Interviewer: The target is an HTH araC/xylS-type domain-containing protein from Virgibacillus, possibly just one domain of it.

Target sequence: MSKDQASTEWEAAVEKVLDYIHHHLDSPIALSDLAAIASYSPYHLTIIFNKVTGISPFYYIFAVRIQTPRRYC

Starting antibody Fv, numbered sequentially along each chain: VH: EVQLVESGGGLVQPGGSLRLSCAASGFTISSYSFHWVRQAPGKGLEWVSAIMRVRGQIYYADSVKGRFTISRDNSKNTLYLQMNSLRAEDTAVYYCARLIYDEGHPSSFLDVWGQGTLVTVSS VL: DIQMTQSPSSLSASVGDRVTITCQASQDIGSDLNWYQQKPGKAPKLLIYDAKTLHTGVPSRFSGSGSGTDFTFTISSLQPEDIATYYCQQDLTVPLTFGQGTKVEIK

Designer: All structures here are model-generated, and the binding effects are predicted by scoring them rather than measured.

Interviewer: The first round pairs heavy-chain Y101F and S107D in CDR-H3. Tyr101 lies against target Thr8, Trp10, Glu11 and Val52 and hydrogen-bonds to Glu11, while Ser107 grazes Trp10 and Lys51. What happens?

Designer: Predicted affinity holds about level, so the starting design remains the template. Phe101 still meets target Trp10 and Glu11, and its backbone bonds to Gln5. Asp107 stays peripheral. The tyrosine hydroxyl may be dispensable, though the edits could offset each other.

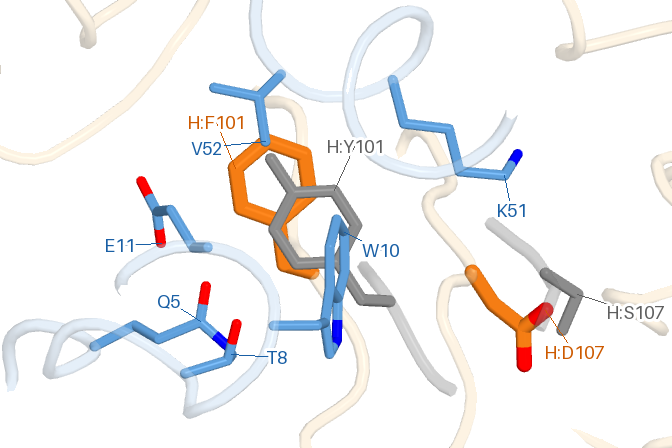
Heavy-chain Y101F and S107D near target Trp10, Glu11 and Lys51, with old side chains gray, new ones orange and target residues blue. In every panel, a dashed line is a polar contact in that particular model; the text counts only contacts that most of the models share.

Interviewer: Next come heavy-chain P106L and light-chain H55Y. Pro106 rests on target Trp10 and Ile47, and His55 has no stable contact.

Designer: The predicted gain is large, and both edits enter the template. Leu106 keeps those partners and adds target His44 and Ile48, while light-chain Tyr55 makes no lasting contact. Leucine probably fills this largely hydrophobic patch better, but the pair isn't separated.

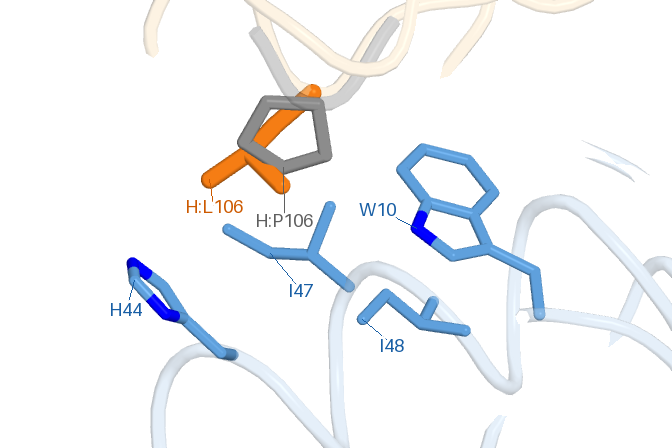
Heavy-chain P106L with target Trp10, His44, Ile47 and Ile48.

Interviewer: What about heavy-chain Q57L and I100V with light-chain T93I? Gln57 brushes target Thr53 and Tyr60, Ile100 has no regular partner, and Thr93 hydrogen-bonds to the backbone of target Gly54.

Designer: Predicted affinity rises, and all three carry forward. Leu57 settles against target Thr53 and Tyr60, Val100 remains out of contact, and Ile93 gives up the hydrogen bond. Added nonpolar packing in CDR-H2 is a plausible reason, though no single edit can claim the credit.

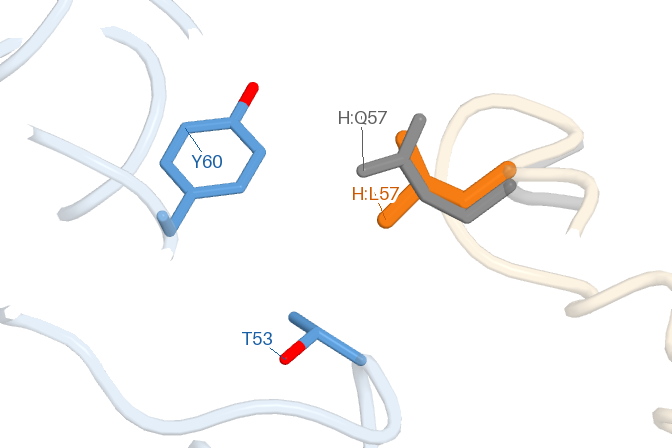
Heavy-chain Q57L with target Thr53 and Tyr60.

Interviewer: Now heavy-chain L106R, where the leucine sits against target Trp10, His44 and Ile47.

Designer: That is inferior by the score, so leucine stays. Arg106 reaches Trp10 and His44 but loses Ile47. A charged tip with no salt-bridge partner presumably suits this greasy surface poorly.

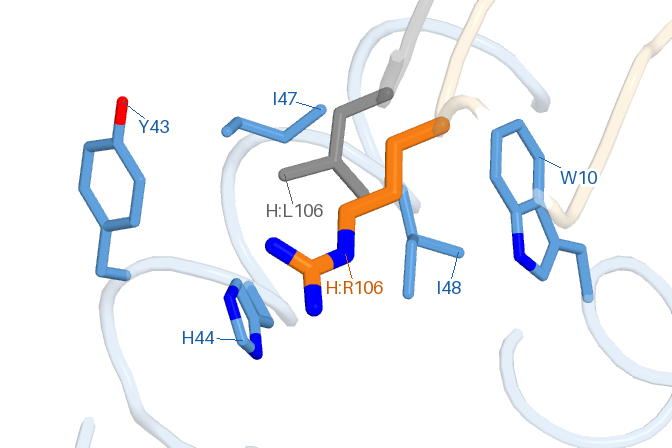
Heavy-chain L106R with target Trp10, Tyr43, His44, Ile47 and Ile48.

Interviewer: Take heavy-chain V100G and E103Y with light-chain D32S. Val100 is off the interface, Glu103 contacts target Trp10 and hydrogen-bonds to Ser7, and Asp32 forms a salt bridge with target Lys51.

Designer: Together they bring a predicted loss, and none is kept. Tyr103 lies on target Ala6 and Trp10 without the Ser7 bond, and Ser32 hydrogen-bonds to Lys51. Gly100 makes no steady contact but might loosen CDR-H3. This round can't apportion the blame.

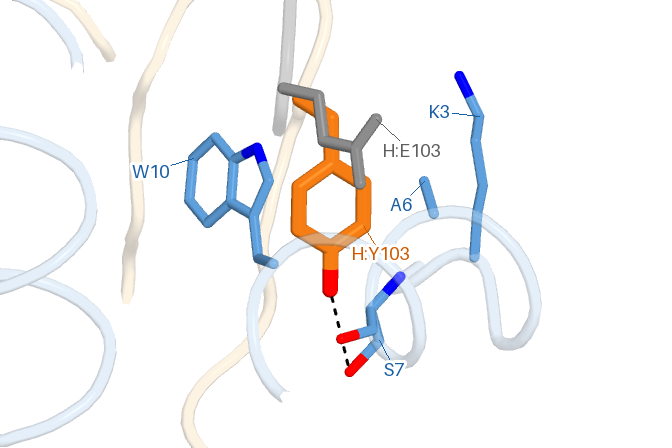
Heavy-chain E103Y with target Ala6, Ser7 and Trp10.

Interviewer: How does heavy-chain V54H fare? The valine, in CDR-H2, nestles among target Glu11, Glu15 and Val52.

Designer: Predicted affinity falls steeply, and the template keeps valine. His54 actually adds hydrogen bonds to target Glu11 and Glu15 and reaches Leu18, but neighboring heavy-chain Arg55 loses its packing and backbone bond with Glu15. The site may be too tight for a polar ring, whatever bonds it offers.

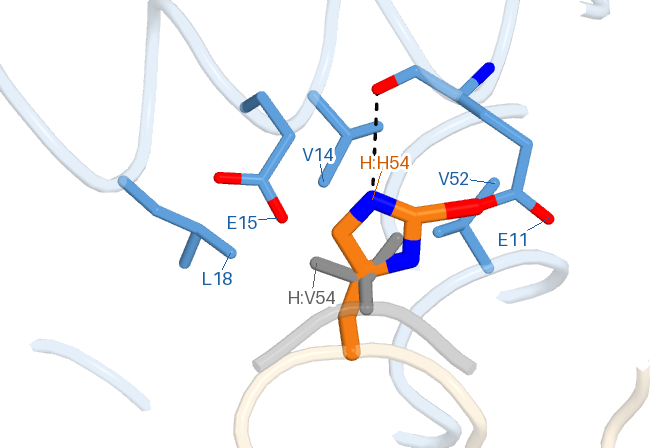
Heavy-chain V54H with target Glu11, Glu15, Leu18 and Val52.

Interviewer: And heavy-chain L99M? Leu99 only skims target Lys51.

Designer: The prediction hardly moves, and the template stands. Methionine skims Lys51 too, so this exchange of nonpolar side chains seems to offer the target nothing new.

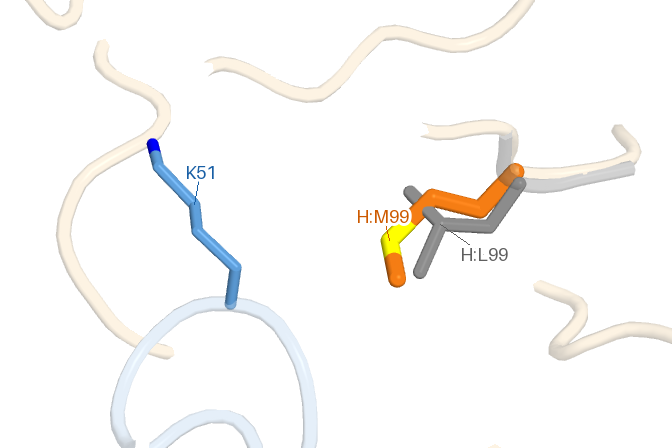
Heavy-chain L99M with target Lys51.

Interviewer: Light-chain D32S returns on its own, replacing the CDR-L1 aspartate that pairs with target Lys51.

Designer: It is superior by the score and joins the template. Ser32 hydrogen-bonds to the lysine, heavy-chain Ser108 now leans on it, and light-chain Ile93 meets target Asn50. Light-chain Asp91 already supplies a salt bridge to Lys51, so a second carboxylate may cost more to bury than it returns. This also suggests the earlier predicted loss came from V100G, E103Y or the combination.

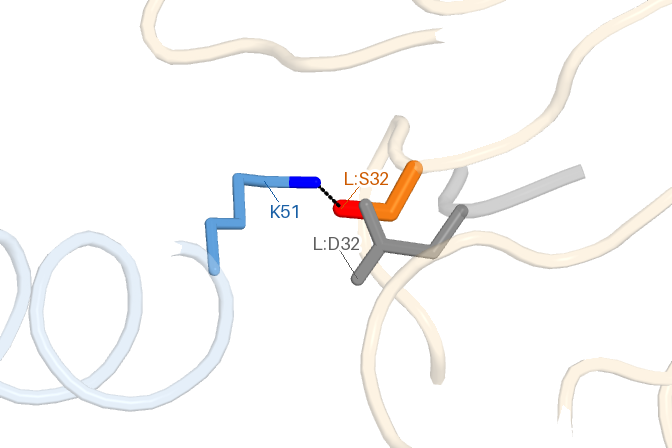
Light-chain D32S with target Lys51.

Interviewer: What does heavy-chain D102S do? Asp102 has only a glancing contact with target Trp10.

Designer: There is no clear predicted change, so aspartate remains. Serine is just as marginal, which suggests the interface asks little of this side chain.

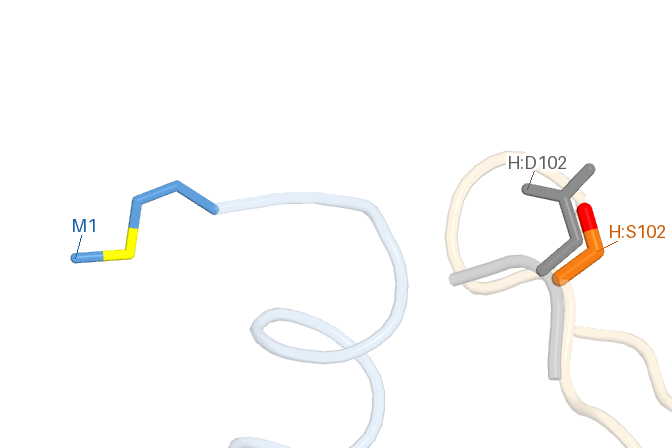
Heavy-chain D102S with target Met1.

Interviewer: Then heavy-chain V54L and S108A. Val54 touches target Glu11 and Val52, and Ser108 rests on Lys51.

Designer: Predicted affinity drops, and both are discarded. Leu54 spreads across target Val14, Glu15, Leu18 and Val52, while Ala108 stays on Lys51. However, heavy-chain Tyr101 loses its packing on Glu11, and light-chain Asp91 its backbone bond to Lys51. Extra bulk at 54 would echo the histidine result, but the missing hydroxyl at 108 could matter too.

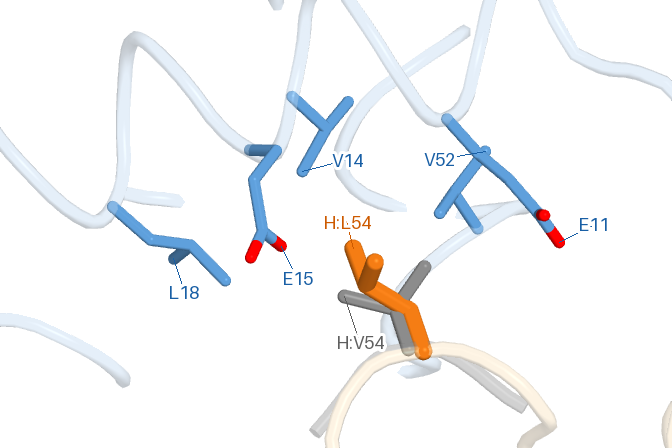
Heavy-chain V54L with target Glu11, Val14, Glu15, Leu18 and Val52.

Interviewer: Consider light-chain D91S in CDR-L3. Asp91 holds target Lys51 through a salt bridge and a backbone hydrogen bond.

Designer: The two versions are about even by the score, and the template is unchanged. Ser91 preserves the backbone bond and adds a hydrogen bond in place of the salt bridge. Lys51 apparently accepts neutral polar partners about as readily.

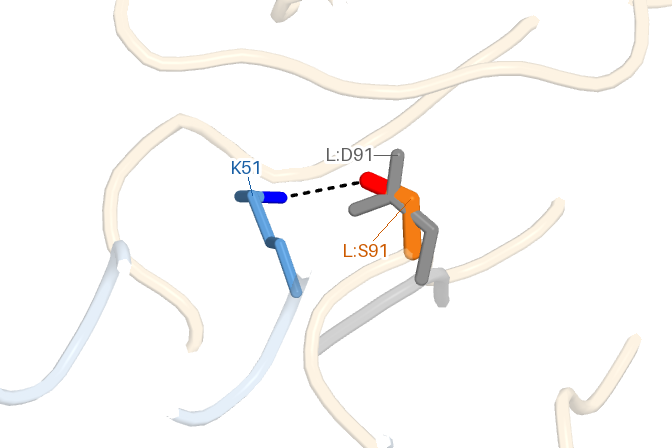
Light-chain D91S with target Lys51.

Interviewer: What of heavy-chain Y101L with S108Q? Tyr101 covers target Trp10, Glu11 and Val52, and Ser108 adjoins Lys51.

Designer: The result is a predicted loss, so neither carries forward. Leu101 keeps Trp10 and Glu11, trades Val52 for Lys51 and bonds through its backbone to target Gln5. Gln108 still contacts Lys51, but light-chain Asp91 again loses its backbone bond there. Position 101 may prefer a ring, or glutamine may crowd the lysine.

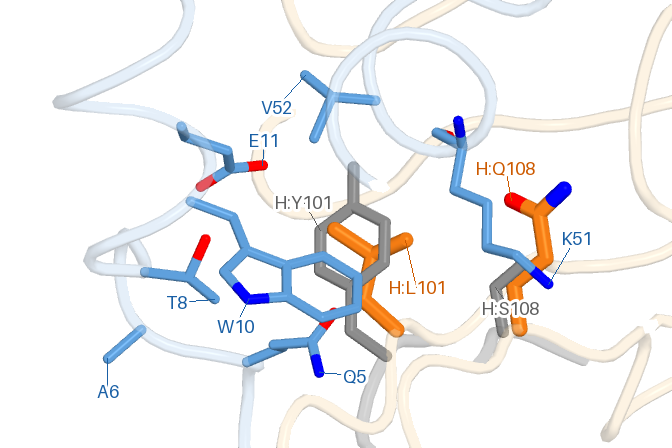
Heavy-chain Y101L and S108Q with target Gln5, Trp10, Glu11, Lys51 and Val52.

Interviewer: Now heavy-chain V54D, L57G and V100M. Val54 meets target Glu11 and Val52, Leu57 meets Thr53 and Tyr60, and Val100 has no consistent contact.

Designer: This is far inferior by the score and is set aside. The model cannot place the antibody reliably, so there are no new contacts to read. From chemistry alone, aspartate could be repelled by target Glu11 and Glu15, and glycine removes the side chain that met Tyr60.

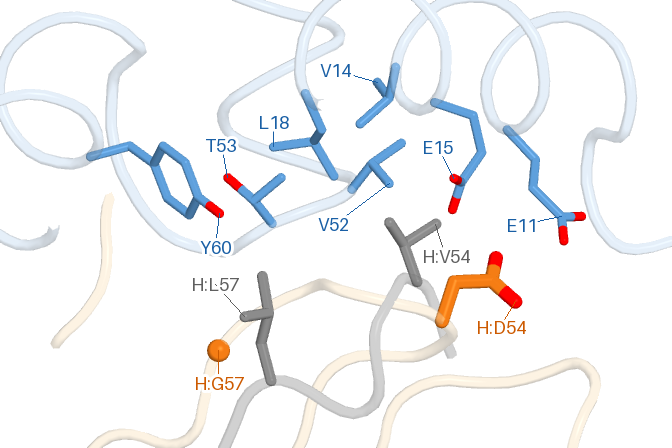
Heavy-chain V54D and L57G with target Glu11, Glu15, Val52, Thr53 and Tyr60.

Interviewer: Next are heavy-chain R53D and Y101Q with light-chain Y55L. Arg53 forms a salt bridge with target Glu11, Tyr101 lies over Trp10, Glu11 and Val52, and Tyr55 just reaches Lys3.

Designer: A large predicted loss follows, leaving the template as it is. Asp53 finds target Lys3 but sits near the like-charged Glu11. Gln101 retains only Trp10 for packing and bonds to the Lys51 backbone, while Leu55 drifts out of contact. Charge repulsion and the missing ring are both plausible causes.

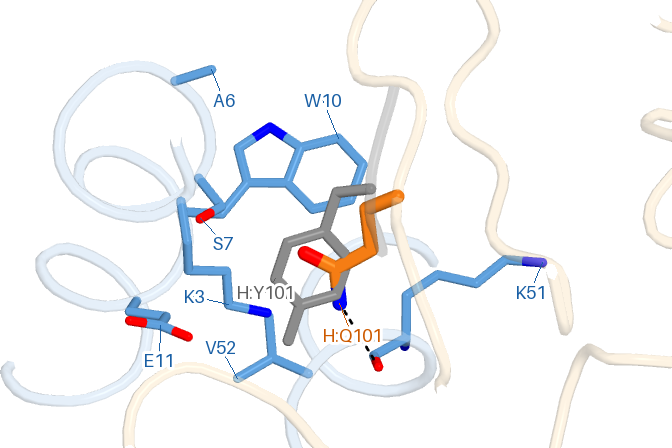
Heavy-chain Y101Q with target Trp10, Glu11, Lys51 and Val52.

Interviewer: And light-chain Y49F, at a framework tyrosine with no persistent target contact?

Designer: Predicted affinity is essentially unchanged, and tyrosine stays. Phenylalanine doesn't engage the target either, so the hydroxyl probably matters little here.

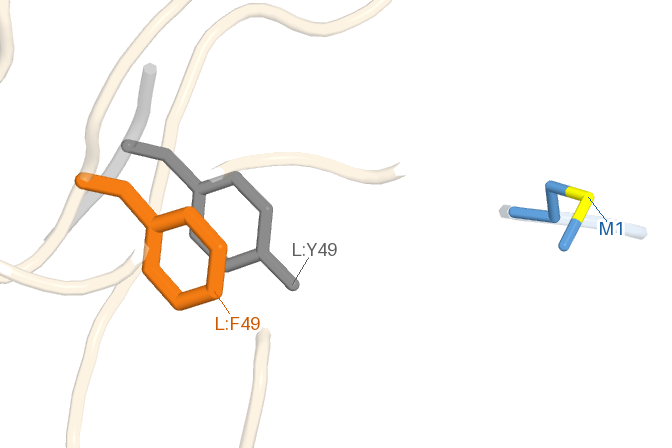
Light-chain Y49F with target Met1.

Interviewer: How about heavy-chain S107H? Ser107 sits at the fringe of target Trp10 and Lys51.

Designer: Predicted affinity falls, so serine is retained. His107 gains a hydrogen bond to Lys51, and the contacts don't explain the decline. Aspartate was tolerated here alongside Y101F, so the ring's bulk is one possibility.

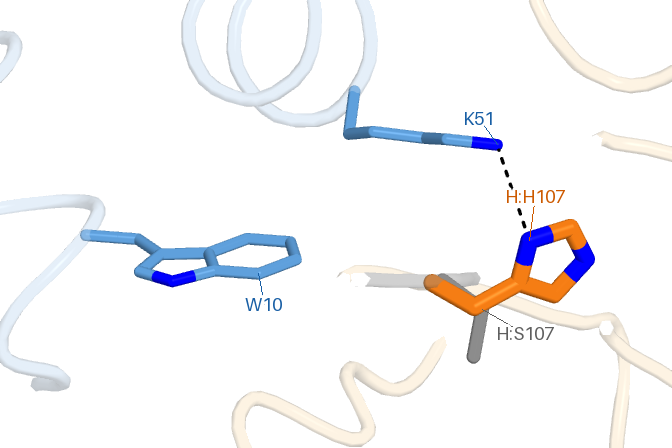
Heavy-chain S107H with target Trp10 and Lys51.

Interviewer: Which design is best overall?

Designer: The template carrying heavy-chain Q57L, I100V and P106L with light-chain D32S, H55Y and T93I. It is far superior to the start by the score, and its interface is predicted with confidence.

Final sequence: VH: EVQLVESGGGLVQPGGSLRLSCAASGFTISSYSFHWVRQAPGKGLEWVSAIMRVRGLIYYADSVKGRFTISRDNSKNTLYLQMNSLRAEDTAVYYCARLVYDEGHLSSFLDVWGQGTLVTVSS VL: DIQMTQSPSSLSASVGDRVTITCQASQDIGSSLNWYQQKPGKAPKLLIYDAKTLYTGVPSRFSGSGSGTDFTFTISSLQPEDIATYYCQQDLIVPLTFGQGTKVEIK

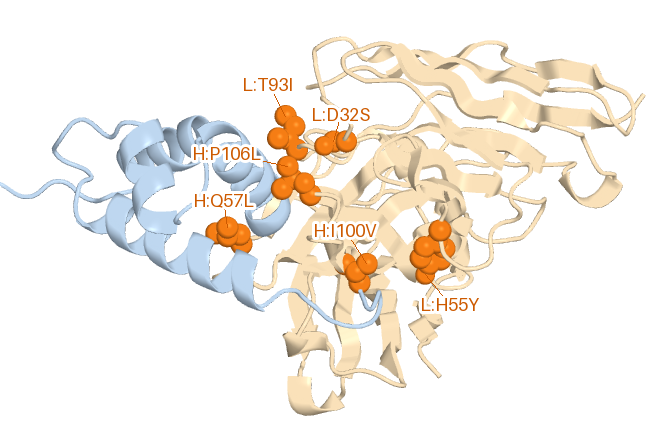
The whole final complex, with the target pale blue, the binder pale orange and side chains that differ from the start as orange spheres.

Interviewer: So what does this target want from a binder?

Designer: The predictions favor leucine at heavy-chain 106 against target Trp10, His44, Ile47 and Ile48, and a ring at heavy-chain 101 beside Trp10 and Glu11. In CDR-H2, the favored design has compact Val54 against target Val52, with Leu57 and Tyr59 around Thr53. Heavy-chain Arg53 and Arg55 complement the acidic Glu11, Glu15 and Asp19. Target Lys51 suits small polar partners, with serine at light-chain 32 and aspartate or serine at 91. Several of these preferences rest on grouped edits or on contacts alone.

The predictions argue against arginine at heavy-chain 106, histidine at 54 or 107 and, less certainly, acidic residues facing target Glu11 or replacements for heavy-chain Ser108. Fit appears to matter more than adding hydrogen bonds, since both of those histidines gain bonds and still lower predicted affinity.